# Exploring a nanobody's interface with TacpC

The target is TacpC, a protein from Gammaproteobacteria, possibly shown here as a single domain: MNTVANIERSQVQRVVFDCIRQVIPTLQDHTFKQGESLAALGVNSMERVEVIVDILAALSLRMPMTETMPATNIDELIGLLHDRLNCS

The starting binder is a 122-residue nanobody (VHH): QVQLVESGGGVVQAGGSLRLSCAASGSDYMIVTMAWYRQAPGNVRRLVAAINVYIDRINYEDSVRGRFTISRDNAENTVSLQMNSLKPEDTAIYYCNVRLLGRGRSRELDSWGQGTQVTVSS

Predicted complex (target, then binder):
């Protein structure tokens, strides 16, 4: 099934997971579970910034990093980014 | 350590078609964009078309929109450029490019192919 107009949530999820694994290599083989947060996985604030910057670059998404602050876990971050890619 | 192999260039009459192909192999980096650039004699290298490998969002230079189509093969890590309705002004060396995210945030790295000549005769 070819969906041409909209970005799928699974595409955004892949970017997010790939960027996390690249910035935090100890999570390379980690299976991400529903509701996990970067903080609970031991990711510090500097690493979180790095992850967000890489995600935005990989998606070519122009938005202020501060607008990602409402996301309290990885799933919420994926949803927020997904909405921005499809609403703008 | 990404290696790029281009193919498909050549000589064609105006109005004709060519298809360029570029295969990327070997990488410790996250490939985020695959693209074609071109450089005509005496000019700077310019973007022709780019595709984001995660979301498949495509950008074209205005002069090729509607005539060129960039596409990507998911299984083979290959990007292609179908060039239809070719004009003499499309004559250039065409370069494959991949944009990588390297270790260290926002540190974008480029890898380039060796280039393939496209010549469009009138």
């Amino acid at each position: 099934m070819n969906t041409v107009a909209n970005i799928e949530r699974s595409q955004v999820q892949r970017v997010v997971f790939d960027c996390i694994r690249q910035v935090i290599p100890t999570l390379q083989d980690h299976t991400f579970k529903q509701g996990e947060s970067l903080a609970a996985l031991g990711v510090n604030s500097m690493e979180r910034v790095e992850v967000i910057v890489d995600i935005l670059a990989a998606l070519s998404l122009r938005m202020p990093m501060t607008e990602t602050m409402p996301a309290t876990n990885i799933d919420e971050l994926i949803g927020l980014l997904h909405d921005r890619l499809n609403c703008s | 350590q990404v290696q790029l192999v281009e193919s498909g260039g050549g000589v064609v009459q105006a109005g004709g078609s060519l298809r360029l192909s570029c295969a990327a192999s070997g990488s410790d980096y996250m490939i985020v964009t695959m693209a074609w650039y071109r450089q005509a004699p005496g000019n700077v290298r310019r973007l022709v078309a780019a595709i984001n490998v995660y979301i498949d969002r495509i950008n074209y230079e205005d002069s090729v929109r509607g005539r060129f189509t960039i596409s990507r093969d998911n299984a083979e890590n290959t990007v292609s450029l179908q060039m239809n309705s070719l004009k003499p002004e499309d004559t250039a060396i065409y370069y494959c490019n991949v944009r990588l995210l390297g270790r260290g945030r926002s540190r974008e790295l480029d890898s380039w192919g060796q280039g393939t000549q496209v010549t469009v005769s009138s």

The site is mostly helical. On the target, it runs from I7 through Q11, R14, V15, D18, C19, Q22 and V23, and takes in a second stretch from E50 to L59. Numbering is sequential along each chain rather than by an antibody scheme, and residues belong to the binder unless marked as the target's.

All structures and effects on binding here are computed predictions, not measurements. Each design is compared with the working design, the best so far, beginning with the starting nanobody.

## 1. What does L101E + S106A do?

The pair is predicted to be strongly deleterious. In CDR3, L101 originally rests against target D54 and A58 and bonds through its backbone to target Q22, while the S106 backbone bonds to target D54. The mutant has no reliable pose. Glutamate may be repelled by target D54, but this design cannot separate the two mutations.

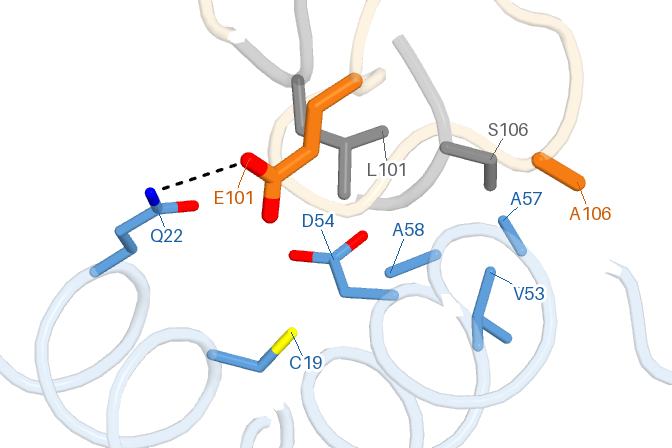
L101E + S106A near target Q22, D54 and A58, with old side chains gray, new ones orange and target residues blue. The close-ups each come from a single predicted structure, whose polar contacts are dashed; the text follows the consensus of the predictions, so the two can differ.

## 2. How does G102T + R103T fare?

The predicted effect is neutral, so the working design stays. Position 102 loses its backbone hydrogen bond to target Q22, but M30 in CDR1 gains one. T103 settles against target V23, where arginine only grazed target Q22. These changes may offset each other.

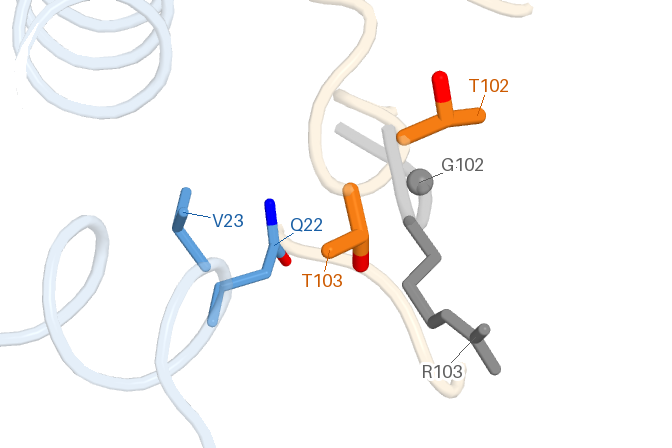
G102T + R103T beside target Q22 and V23.

## 3. What happens with L101K?

Lysine is predicted to be severely deleterious, and no dependable pose remains. A positive charge might seem to suit target D54, but the nonpolar contact that leucine makes there and on target A58 probably matters more.

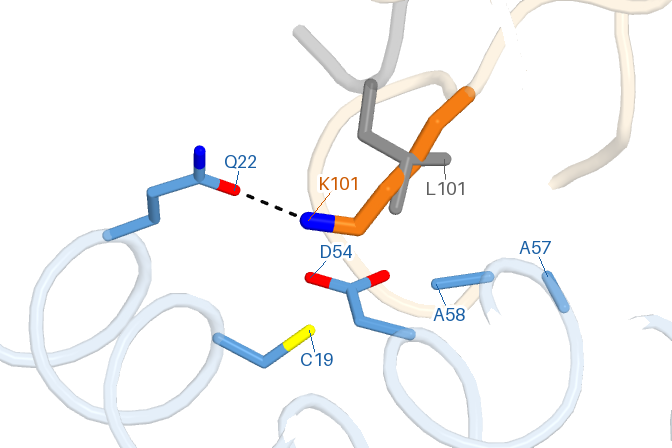
L101K near target Q22, D54 and A58.

## 4. What does S106A do alone?

It is predicted to be neutral and is not kept. Alanine only brushes target V53 and D54, and backbone bonds from positions 106 and 102 disappear at no evident cost. This points to L101E as the likely problem in design 1.

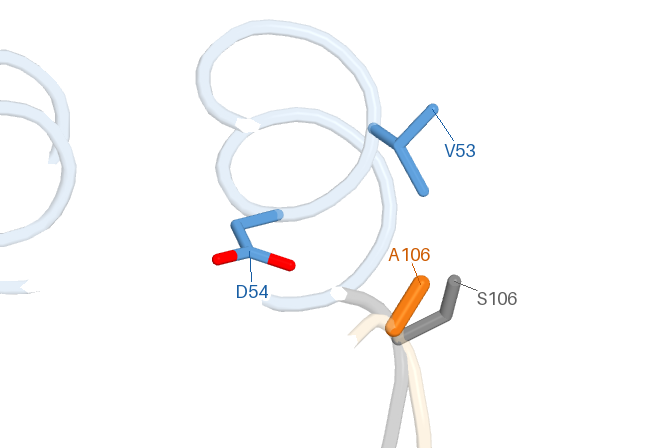
S106A beside target V53 and D54.

## 5. What is the effect of G102R?

The prediction is deleterious. Glycine's backbone bond to target Q22 gives way to glancing contacts with target Q22 and D54. R103 now leans on target Q22, but Y54 in CDR2 stops packing against target D18. A long side chain here may disturb how the binder sits.

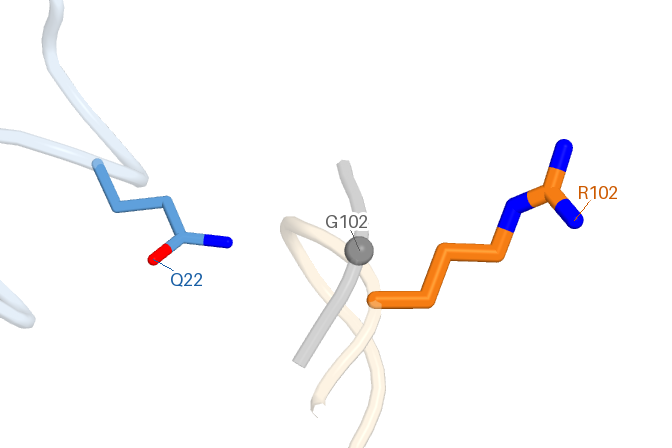
G102R beside target Q22.

## 6. How does G102Q + R103L compare?

Together they are predicted to be strongly deleterious. G102 and R103 both border target Q22, and the mutant cannot be placed with confidence. Glutamine may be too long for position 102, as arginine seems to be, though R103L could also contribute.

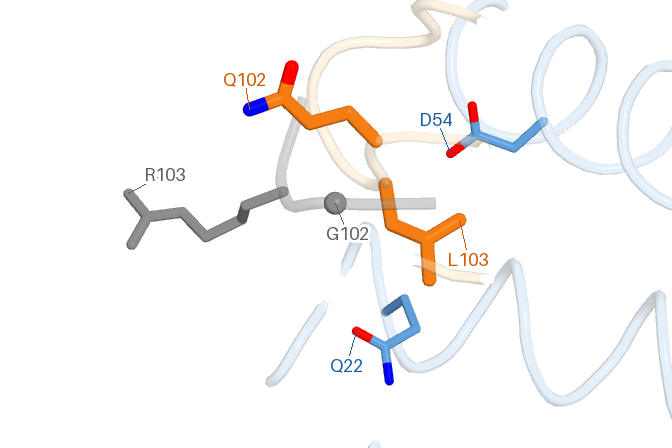
G102Q + R103L near target Q22 and D54.

## 7. What follows from R105H?

The change is predicted to be neutral and is set aside. Arginine only skims target E50 and D54, and histidine makes no lasting contact. The G102 backbone bond to target Q22 also goes. Despite the nearby acids, arginine's charge seems to add little.

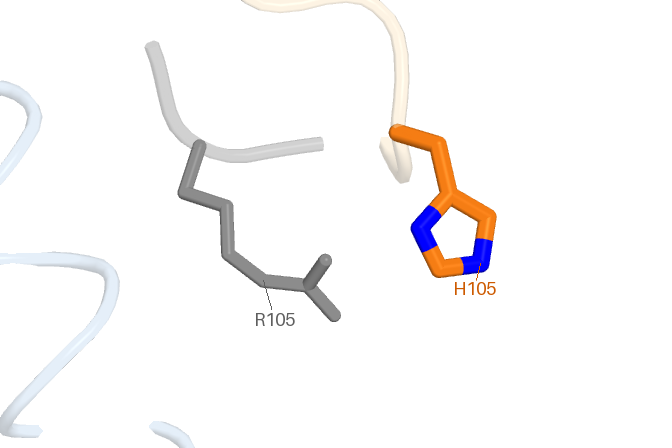
R105H, with the old binder laid onto the new pose and no target residue close enough to draw.

## 8. What does M30L + S106G do?

The pair is predicted to be beneficial and becomes the working design. L30 keeps methionine's packing on target D18, C19 and Q22 and adds a backbone bond to target Q22, while G102 loses its own. G106 retains the backbone bond to target D54, G104 adds another, and R103 now rests on target Q22.

Glycine's flexibility may help CDR3 present its backbone to the aspartate, but neither mutation is tested alone, so neither can take the credit.

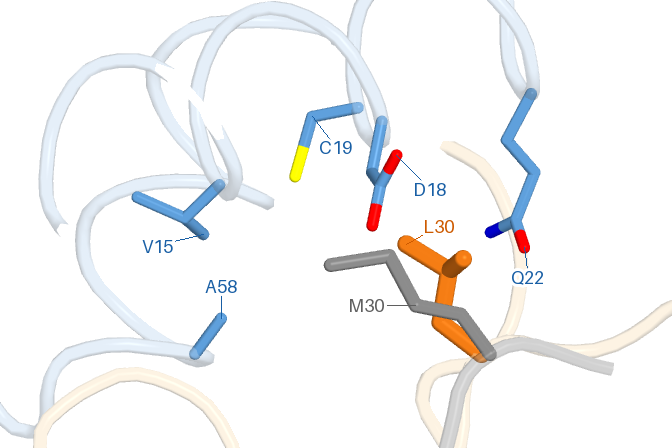
M30L among target V15, D18, C19, Q22 and A58.

## 9. How does N52D + Y54F fare?

A strongly deleterious effect is predicted, with no trustworthy pose. N52 hydrogen-bonds to the backbone of target A58. Y54 lies across target R14, V15 and D18, bonding to target D18 and, through its own backbone, to target Q11. Aspartate lacks asparagine's donor group and phenylalanine lacks tyrosine's hydroxyl, so either loss could be responsible.

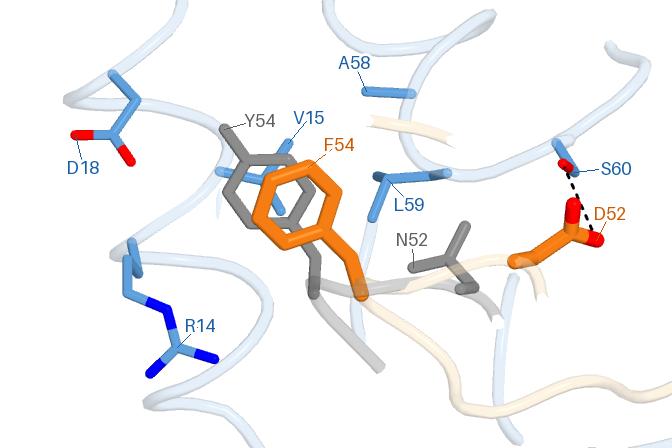
N52D + Y54F near target R14, V15, D18 and A58.

## 10. What happens with D28N + Y54D?

This design is predicted to be severely deleterious, and its placement is uncertain. D28 in CDR1 only grazes target Q22, so Y54D is the likelier cause: it removes the ring and puts a negative charge near target D18.

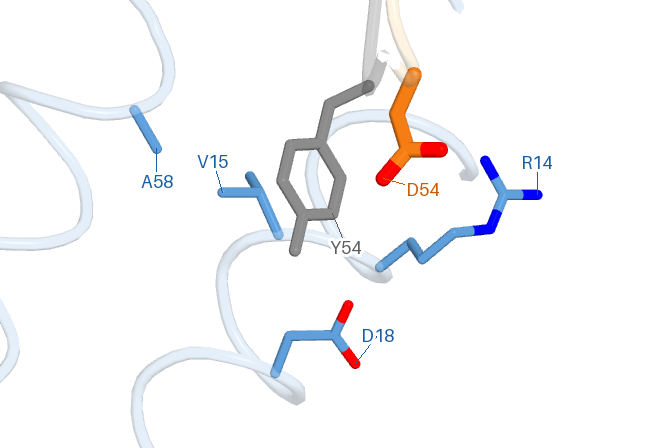
Y54D laid onto the earlier design's pose, near target R14, V15 and D18.

## 11. What is the effect of G106W?

Tryptophan is predicted to be deleterious. It packs against target V53, but positions 104 and 106 both lose their backbone bonds to target D54. Since alanine was tolerated earlier without its own bond, bulk that displaces the loop is a plausible explanation.

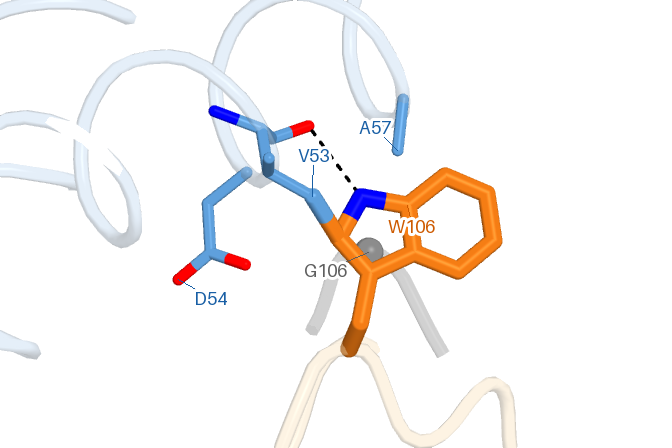
G106W beside target V53, D54 and A57.

## 12. What does Y54S do?

The prediction is strongly deleterious, and no reliable pose emerges. This mutation isolates position 54. Serine keeps a hydroxyl, but is probably too short to reach target D18 or cover target R14 and V15 as tyrosine does.

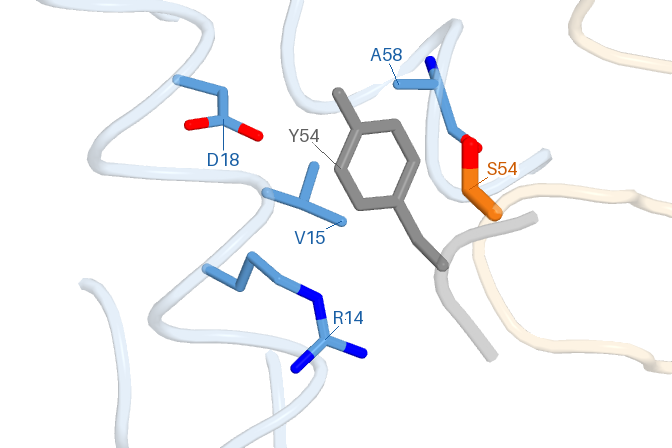
Y54S near target R14, V15 and D18.

## 13. How does I55F compare?

It is predicted to be deleterious. In CDR2, isoleucine packs on target I7, and phenylalanine extends this to target Q11 and L59. However, V32 and N52 lose their contacts with target A58, and L101 no longer packs on target D54. The larger ring appears to gain local contact by shifting the rest of the interface.

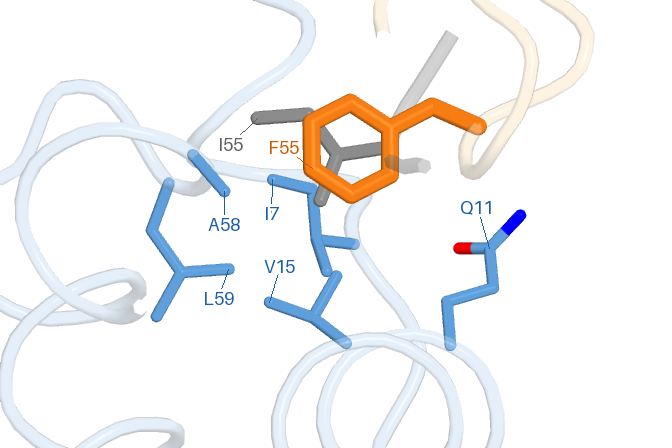
I55F among target I7, Q11, A58 and L59.

## 14. What follows from Y54A + R103P?

The combination is predicted to be severely deleterious, leaving no credible pose. Alanine removes tyrosine's ring and hydroxyl, which could suffice given the serine result. Proline may add to the damage by constraining CDR3 where R103 rests on target Q22.

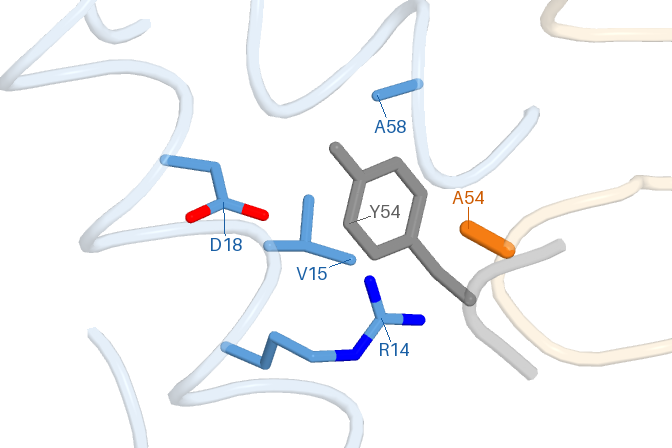
Y54A near target R14, V15 and D18.

## 15. What happens with D56I + G102H?

These mutations are predicted to be strongly deleterious, and the binder has no settled position. Beforehand, D56 in CDR2 only brushes target Q11, as G102 does target Q22 and D54. Those light contacts explain little. Histidine may crowd position 102, but D56I is not tested separately.

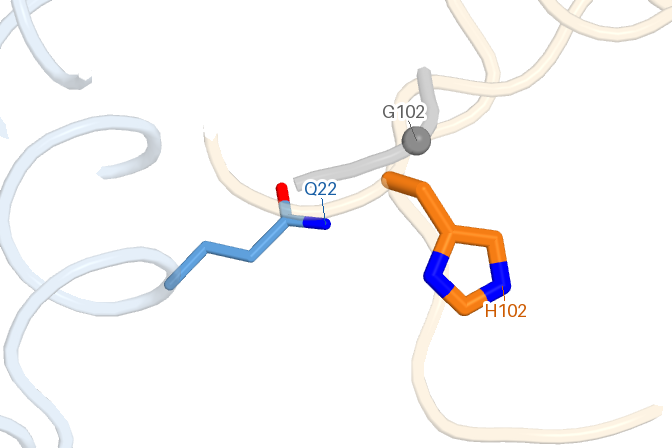
G102H beside target Q22.

## 16. How does Y54D + E108Y fare?

The predicted effect is severely deleterious, without a dependable pose. E108 in CDR3 makes only marginal contact with target A57. Losing Y54 from target R14, V15 and D18 could account for the whole result, so this says little about position 108.

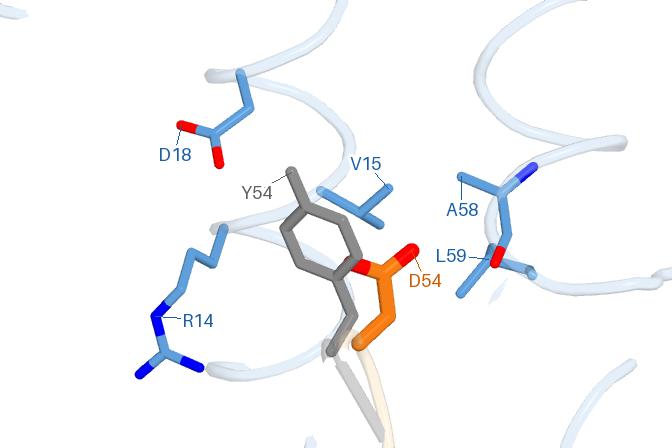
Y54D laid onto the earlier design's pose, near target R14, V15, D18 and A58.

## 17. What does D28E + Y54R do?

The pair is predicted to be deleterious, though less so than the other designs that replace Y54. R54 forms a salt bridge with target D18 but loses tyrosine's packing, and E28 makes no steady contact.

N52 gains a bond to target S60, and R57 engages target I7 and the backbone of target L85. Meanwhile, L30 loses its packing on target D18, C19 and Q22. The charge pair may preserve a shifted pose without replacing the ring's fit.

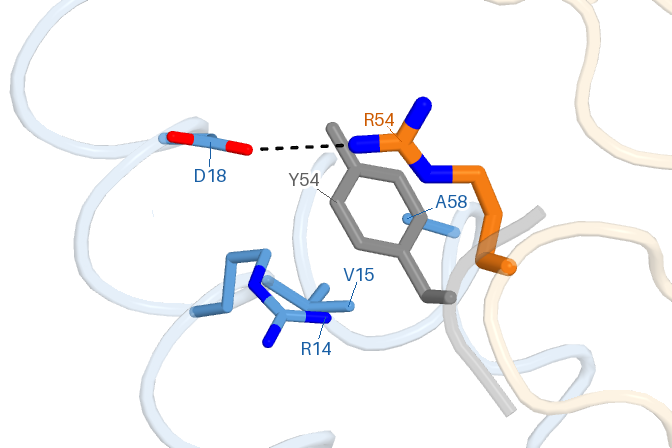
D28E + Y54R at position 54, near target R14, V15 and D18.

## 18. What is the effect of E108L?

Leucine is predicted to be strongly beneficial, and this becomes the working design. Both the old and new side chains only graze target A57, so direct contacts do not explain the gain. Removing a negative charge from a loop that faces target E50 and D54 may help, as might a change in the loop's shape.

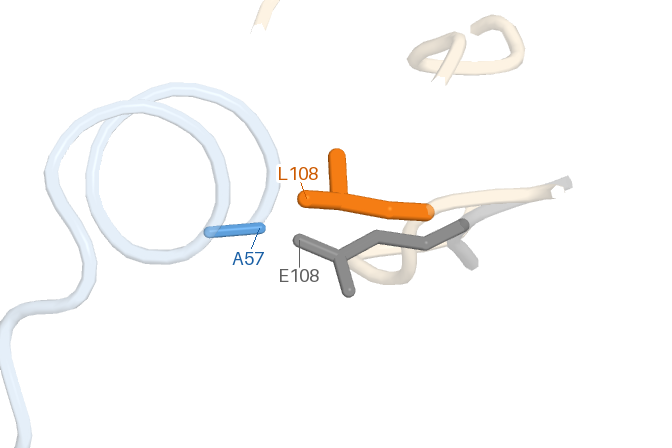
E108L beside target A57.

## 19. How does L101V compare?

Valine is predicted to be neutral and is not adopted. It still packs on target D54. Positions 101 and 30 lose their backbone bonds to target Q22, while D28 and R103 gain them, and the R103 backbone also bonds to target D54. A smaller nonpolar residue seems acceptable where charged ones are not.

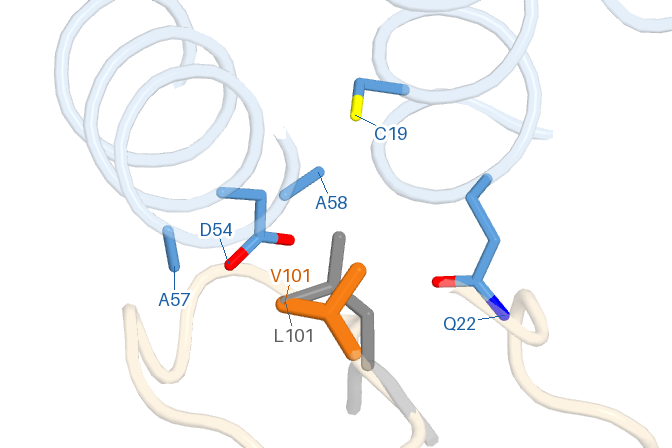
L101V near target Q22, D54 and A58.

## What does this target want from a binder?

The best overall is design 18, which carries M30L + S106G + E108L and is predicted to bind far better than the start: QVQLVESGGGVVQAGGSLRLSCAASGSDYLIVTMAWYRQAPGNVRRLVAAINVYIDRINYEDSVRGRFTISRDNAENTVSLQMNSLKPEDTAIYYCNVRLLGRGRGRLLDSWGQGTQVTVSS

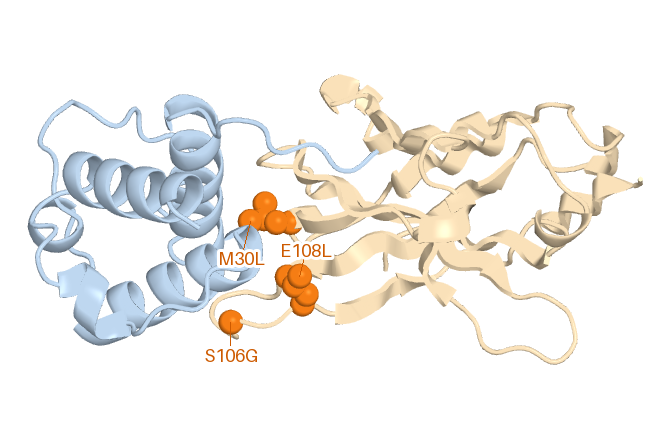
The final complex, with the target pale blue, the binder pale orange and side chains that differ from the start as orange spheres.

The predictions favor tyrosine at position 54, covering target R14 and V15 and bonding to target D18, and an aliphatic residue at 101, either leucine or valine, against target D54. Around these, L30 covers target D18, C19 and Q22, V32 and N52 meet target A58, and I55 fits against target I7.

In the final model, the backbones of G104, R105 and G106 all hydrogen-bond to target D54. Small residues appear to suit positions 102 and 106, and leucine is favored over glutamate at 108.

The predictions argue against replacing Y54, putting a charge at 101, or adding bulk at 55, 102 or 106, even when a larger side chain makes new contacts of its own.